# Designing a nanobody against SoxS

The surface this nanobody covers on the regulatory protein SoxS, from Rhodobacterales, consists of helices, a neighbouring strand and short loops. It mixes nonpolar methionine, leucine and isoleucine side chains with polar and charged ones.

Target sequence, possibly a single domain of the protein: MIRKISALLFLWVASATFSTAGTELVMVEEPGCVYCMRWNTEVGPIYPKTPEGQAAPLRRIDLTESLPADLSFRSRPVFTPTFVLMRDGQEVSRIEGYMGDNLFWGMLGMMFEQNSVHRSGG

Starting nanobody: QVQLQESGGGLVQAGGSLRLSCAASGSTGSIFAMGWYRQAPGKEREQVAGIFSSGRIFYADSVKGRFTISRDNDTVYLQMNSLKPEDTAVYYCAALPLGTDGTRLFPLYWGQGTQVTVSS

Structure prediction before any mutation:
């Protein structure tokens, strides 16, 4: 009686964890947020193409869920949208709310300057 | 707390002019930005013009070349020329004081609003 032992090889799929080590911009959003939808329409499509978006890639989180364990906020966000500048997962500064693209870009630029975020070409 | 006092709204014929002013007072430190928003019936509130403490200015595309914002200390002005019926709205003064980190939108302080009506 020949017993065939089938060894199940667990292939480790090397998930390339794309750590955004260093700087990222965290957008805290929630379902039904009107100003989040306005940001998504007015800024969202162009943000990754800008020097700002390249210096601080966007990361989205949902306020109605548990906050990610890899992010350390100074306080739990209470407004949507809230944009949190993170350096190595630590909150450096935040913009609470969205009241139009011009104010957003002005505030983002000031926040980046105050926190030494280098913007290539800009 | 910042209190905002608006003036200068009213009724004007198309092609006419109005000058809005808004004085900010209160116990806050520096004001990062001051400006004007407007809300027409059935529409969302939109930016019209703003001025940062750095002196940087912005305008909505719909008002460029017709509106001029200026600031003297804690008073902001909006000179509105060549007014159109589409400019009919409640105009709100807004002020954003600097927080500790200098980038907070909240609390954004609002005036009570002033009606601007442009008749054709």

All structures and outcomes here come from prediction, not measurement, and real binding may differ. Residues are numbered sequentially along each chain, without an antibody numbering scheme. Each candidate is built on, and compared with, the best design so far, called the template. Substitutions are always in the binder, whose three variable loops are CDR1, CDR2 and CDR3.

## CDR3 and CDR1

The first candidate carries Leu108Tyr in CDR3, and the predicted effect is negative. Neither it nor the starting design can be placed reliably on the target, so no contact explains the difference. Leu108 stays.

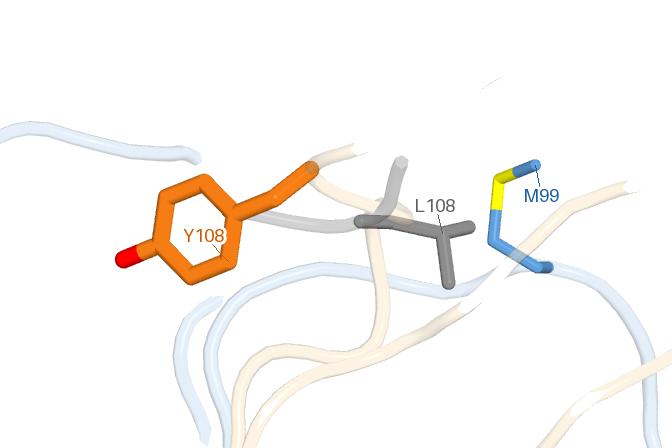
Leu108Tyr near target Met99, with the old side chain in gray, the new one in orange and the target in blue. Dashes in these pictures mark polar contacts in a single prediction; the text follows the consensus of the predictions, so the two can differ.

Ala33Phe, in CDR1, is predicted to improve binding greatly. The nanobody now takes a defined position, with the new ring resting on target Leu103. Alanine offers only a methyl group, whereas phenylalanine can cover a leucine side chain, which plausibly gives the complex a hydrophobic anchor. This candidate becomes the template.

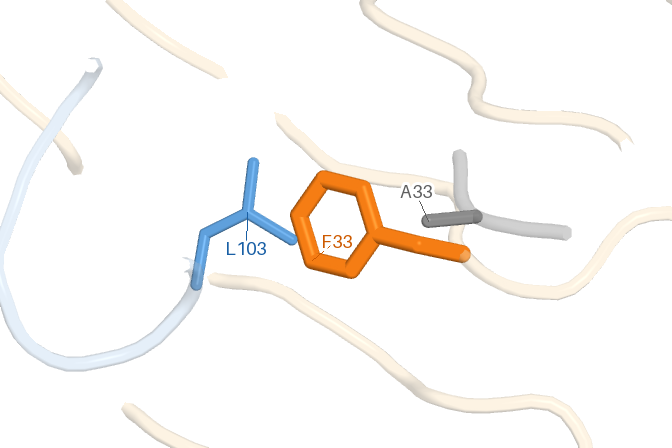
Ala33Phe with target Leu103.

## The target's strand and helix face

With Phe52Leu in CDR2 and Thr103Pro and Arg104Lys in CDR3, the modelled interaction gets much weaker. Phe52 lies against target Leu103 and Gly106, while the smaller leucine only grazes Gly106. Proline gives up the threonine's hydrogen bonds to target Arg74 and Ser93. Lysine keeps the positive charge but loses the salt bridge to target Glu96, although a likely repulsion from target Arg94 also disappears. The blame cannot be divided among the three, and none is kept.

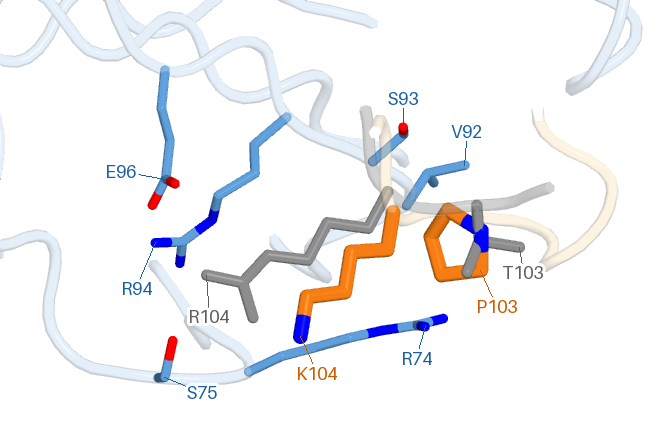
Thr103Pro and Arg104Lys with target Arg74, Ser93, Arg94 and Glu96.

Leu98Val, Thr103Asn and Leu105Pro, all in CDR3, are together predicted to be beneficial. Val98 and Asn103 make no stable contacts at this stage. Pro105 rests on target Arg94, abandoning the leucine's backbone hydrogen bond to that residue and its packing on target Ile95, Met107 and Met110.

The nanobody shifts, however. Its Phe106 takes over Ile95 and Met107, and its Arg104 no longer crowds the like charge of Arg94. The gain may come from this reseating, and all three substitutions enter the template.

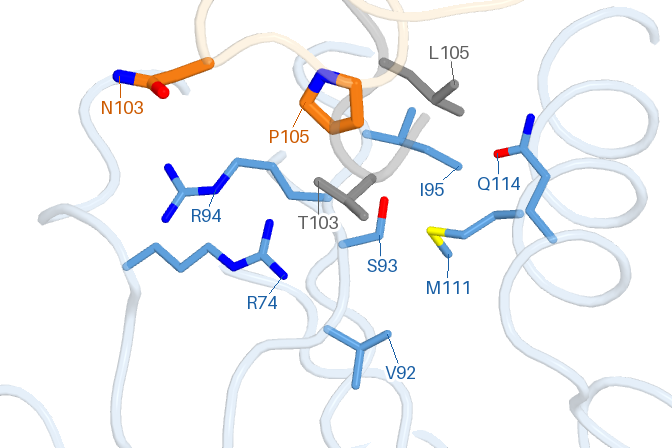
Leu105Pro and Thr103Asn with target Arg74, Arg94, Ile95 and Met111.

The candidate with Phe32Leu in CDR1 and Pro105Ile and Leu108Ile in CDR3 is expected to be a much weaker binder. Leu32 keeps target Met110 but loses Gly106, and Ile108 scarcely reaches target Leu103. Ile105 restores the backbone hydrogen bond to target Arg94 and touches Met111, while binder Phe106 loses both Met110 and Met111. Even substitutions that stay hydrophobic can apparently disturb the fit. The template is unchanged.

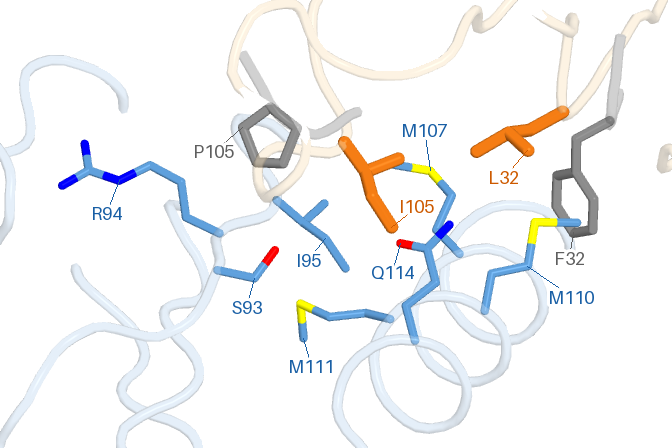
Pro105Ile and Phe32Leu with target Arg94, Met110 and Met111.

Combining Phe52Tyr and Phe58Trp in CDR2 with Arg104Thr in CDR3 has a strongly negative predicted effect. Tyr52 adds hydrogen bonds to target Asn102 but leaves Gly106, and Trp58 covers Asn102 as phenylalanine did. Thr104 trades a marginal contact with target Glu96 for a backbone hydrogen bond to Arg94. Binder Gln47, in the framework, loses its hydrogen bond to target Asp101. New hydrogen bonds must repay the cost of displacing water, and these may not. The set is dropped.

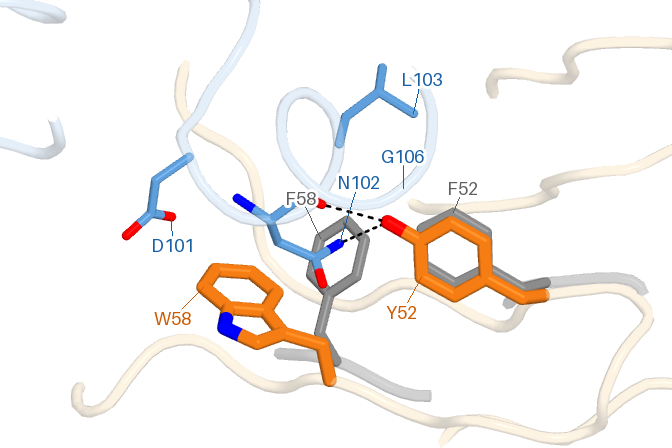
Phe52Tyr and Phe58Trp with target Asn102, Leu103 and Gly106.

## CDR3 between target Arg74 and Gln114

The modelled interaction gets stronger with Pro97Gly, Gly102Pro and Phe106Tyr in CDR3. Position 97 makes no lasting contact before or after, while Pro102 meets target Arg74, which glycine did not. Tyr106 lets go of target Ile95 and Met107, keeps Met110 and Met111, and hydrogen-bonds to Gln114. Tyrosine seems suited to this border between nonpolar and polar surface, although the credit belongs to the set.

All three are carried forward. In the new template, binder Asn103 contacts target Arg74 and Ser75, binder Val98 touches target Gln114, and binder Arg104 pairs with target Glu96.

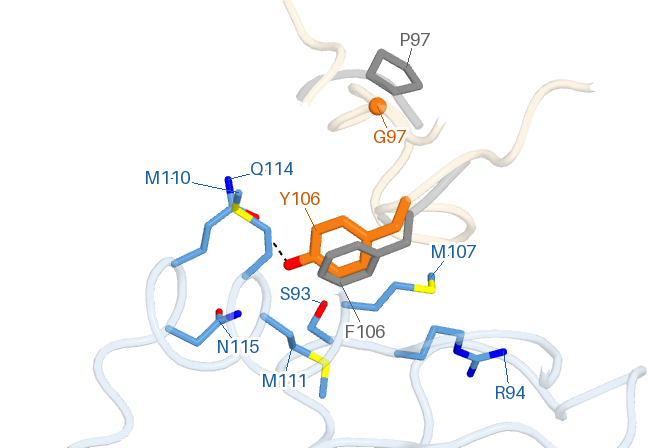
Phe106Tyr and Pro97Gly with target Met107, Met110, Met111 and Gln114.

Gly97Pro, Asn103Thr and Tyr106Phe restore the starting residues at these positions and are predicted to impair binding. Phe106 regains target Ile95 and Met107 but cannot hydrogen-bond to Gln114, and Thr103 loses the bond to target Ser75. Pro97 makes no stable contact, yet binder Pro102 comes away from target Arg74, hinting at a changed loop shape. The template stands.

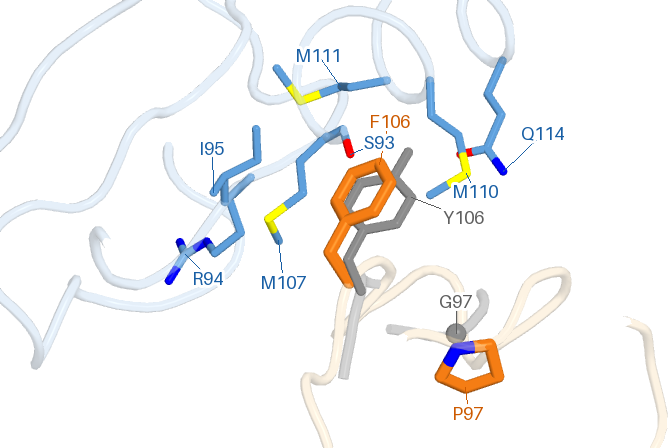
Tyr106Phe and Gly97Pro with target Ile95, Met107, Met110, Met111 and Gln114.

Phe58Tyr in CDR2, with Leu96Tyr and Pro102Gln in CDR3, is predicted to be strongly deleterious. Tyr58 still covers target Asn102, and Gln102 adds a backbone hydrogen bond with target Arg74. Tyr96 keeps the leucine's partners, target Leu103 and Met107, and also reaches Met99 and the Glu96 backbone. Binder Gln47, though, loses target Asp101 and Asn102. Perhaps the added bulk pushes the framework away. None of the three is retained.

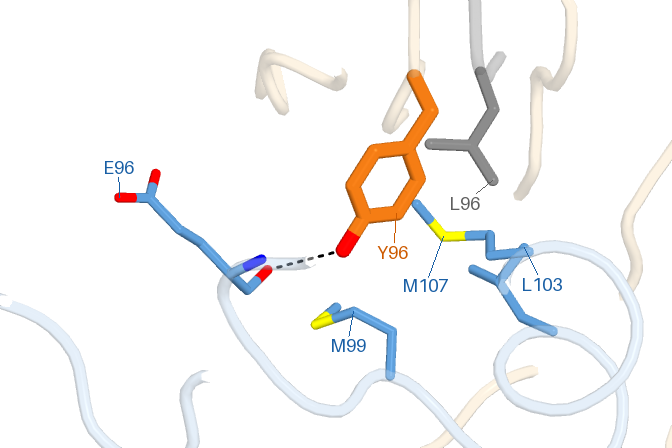
Leu96Tyr with target Glu96, Met99, Leu103 and Met107.

Pro105Tyr alone makes the modelled interaction much weaker. The tyrosine forms a backbone hydrogen bond with target Arg94, packs against Met111 and hydrogen-bonds to Gln114. Meanwhile binder Leu96, Val98 and Pro102 lose target Leu103, Gln114 and Arg74, respectively. Proline restricts the backbone, so it may hold CDR3 in a shape that serves these neighbours. It stays in place.

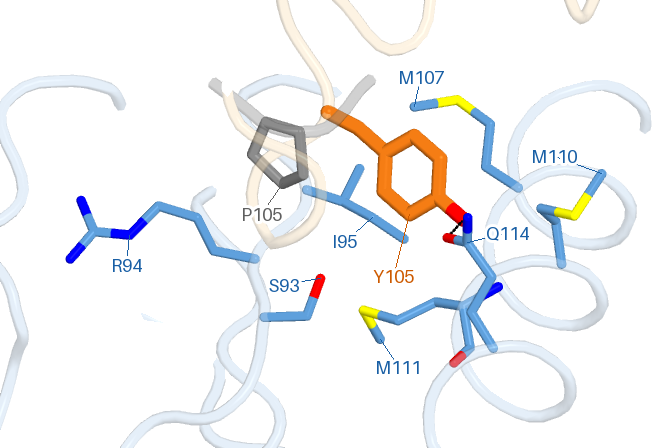
Pro105Tyr with target Arg94, Met111 and Gln114.

Asn103Pro is predicted to be roughly neutral. Contacts with target Arg74 and Ser75 give way to a backbone hydrogen bond with target Glu96, and the nanobody moves. Binder Phe32 and Phe52 gain target Met107 and Met110, respectively, while framework Tyr37 loses target Met99 and framework Glu44 loses its salt bridge to target Arg38. Gains and losses appear to cancel, and the template keeps asparagine.

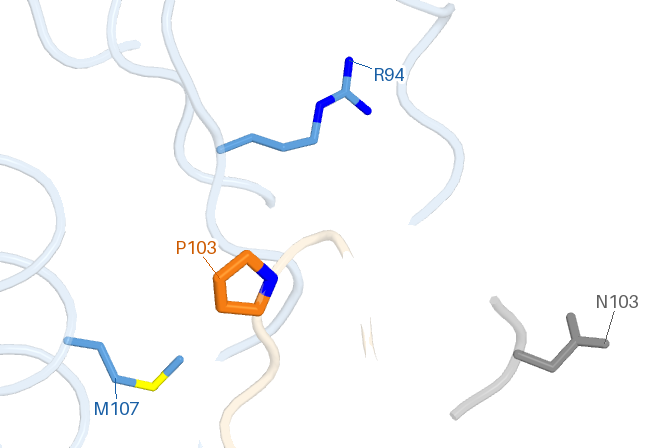
Asn103Pro with target Arg94 and Met107, the old binder laid onto the new pose.

## Contacts along CDR3 and CDR2

For Val98Pro, Arg104Asn and Leu108Gln in CDR3, the predicted effect is strongly negative. The candidate has no reliable position on the target, so its contacts cannot be read. It replaces the valine on target Gln114, the arginine paired with target Glu96 and a leucine that brushes target Met99. Losing the charge pair or distorting the loop could each contribute. The set is discarded.

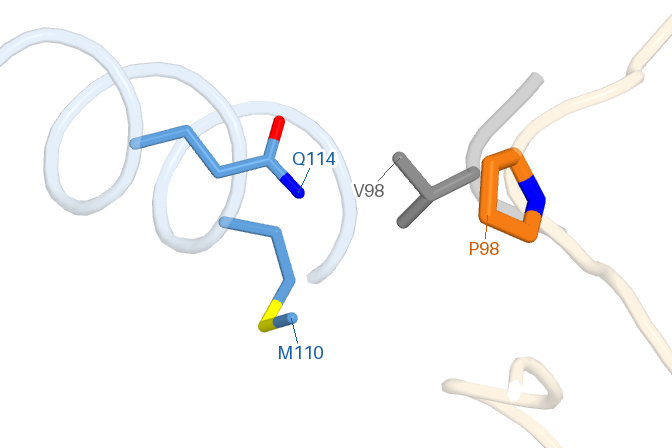
Val98Pro with target Met110 and Gln114.

Phe52Met in CDR2, together with Leu96Ile and Pro102Tyr in CDR3, is predicted to impair binding severely. Met52 reaches target Gly106 but not Leu103, suggesting that a flexible chain replaces the flat ring poorly. Ile96 keeps the leucine's partners. Tyr102 adds a backbone hydrogen bond with target Arg74, but binder Asn103 stops packing there, and binder Gln47 loses target Gly100 and Asn102. The template remains as it was.

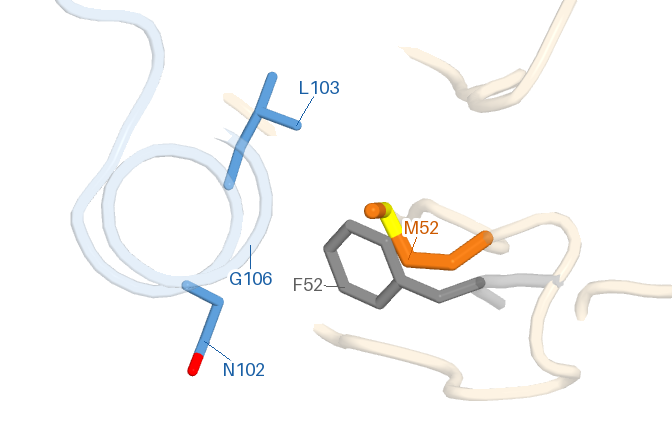
Phe52Met with target Asn102, Leu103 and Gly106.

A much weaker binder is expected from Asn103Gly, Pro105Leu and Tyr106Phe in CDR3. Gly103 loses target Ser75 and hardly meets Arg74, while Leu105 only skims target Arg94. Phe106 again trades the hydrogen bond to target Gln114 for Ile95 and Met107. Adding a glycine while removing a proline probably loosens the loop as well. None is carried forward.

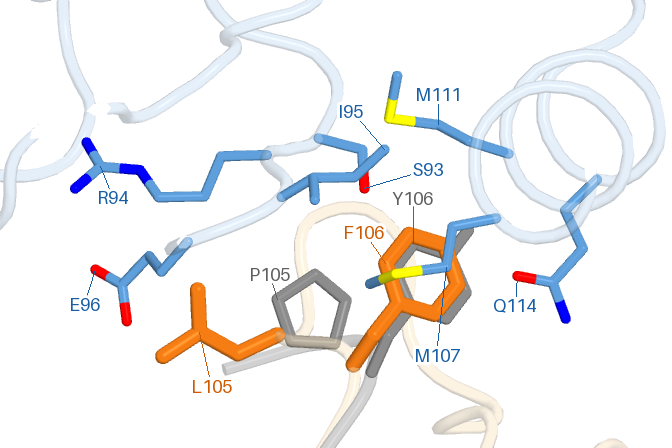
Tyr106Phe and Pro105Leu with target Arg94, Ile95, Met107, Met111 and Gln114.

Asn103Asp leaves predicted binding essentially unchanged. Aspartate still lies against target Arg74 and loses the hydrogen bond to Ser75, with no salt bridge appearing despite the opposite charges. As with proline here, the Ser75 bond seems dispensable. The template is retained.

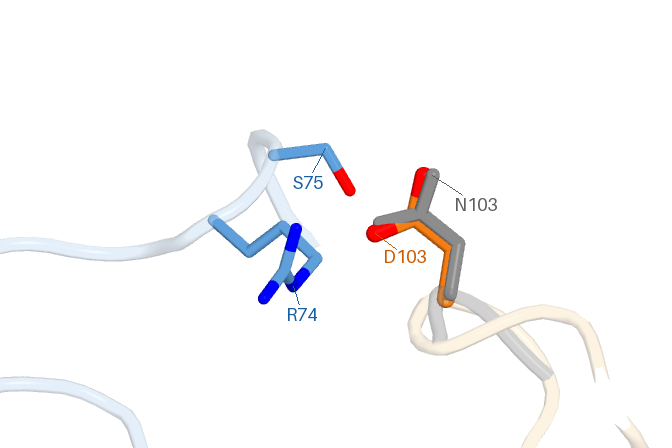
Asn103Asp with target Arg74 and Ser75.

## The whole interface

The best design carries Ala33Phe, Pro97Gly, Leu98Val, Gly102Pro, Thr103Asn, Leu105Pro and Phe106Tyr. Its interface is modelled with confidence, and it is expected to be a far stronger binder than the start.

Final nanobody: QVQLQESGGGLVQAGGSLRLSCAASGSTGSIFFMGWYRQAPGKEREQVAGIFSSGRIFYADSVKGRFTISRDNDTVYLQMNSLKPEDTAVYYCAALGVGTDPNRPYPLYWGQGTQVTVSS

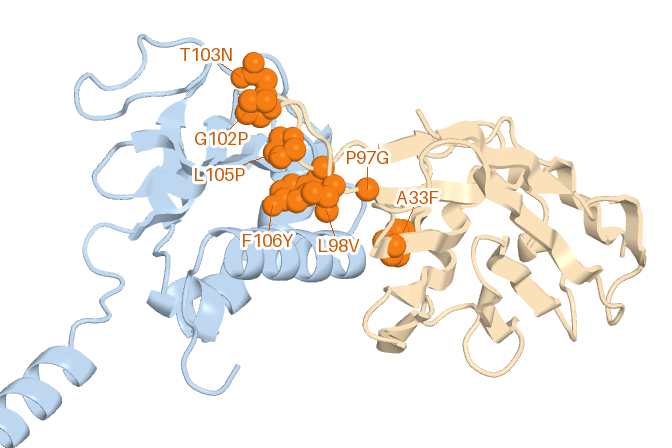
The final complex, with the target in pale blue, the binder in pale orange and side chains that differ from the start as orange spheres.

The predictions favor hydrophobic cover over the target helix bearing Leu103, Gly106, Met107 and Met110. Binder Phe33 is the best-supported choice, flanked by Phe32, Phe52 and Leu96, with Phe58 on target Asn102. Every replacement of Phe52 accompanies a large predicted loss, though always alongside other substitutions.

In CDR3, they favor the compact Pro105 on target Arg94. With less direct evidence, they also favor Tyr106 across target Met110, Met111 and Gln114, Pro102 on target Arg74, and the charged Arg104 opposite target Glu96. Binder position 103 tolerates asparagine, aspartate or proline. The framework contributes through Tyr37 and Trp110 on target Met99, Glu44 on target Arg38, and Gln47 on target Asp101, although none of these is varied.

The predictions argue against tyrosine at binder position 105 and, more tentatively, against giving up Phe52 or Arg104. They also argue against adding a local hydrogen bond at the cost of packing elsewhere.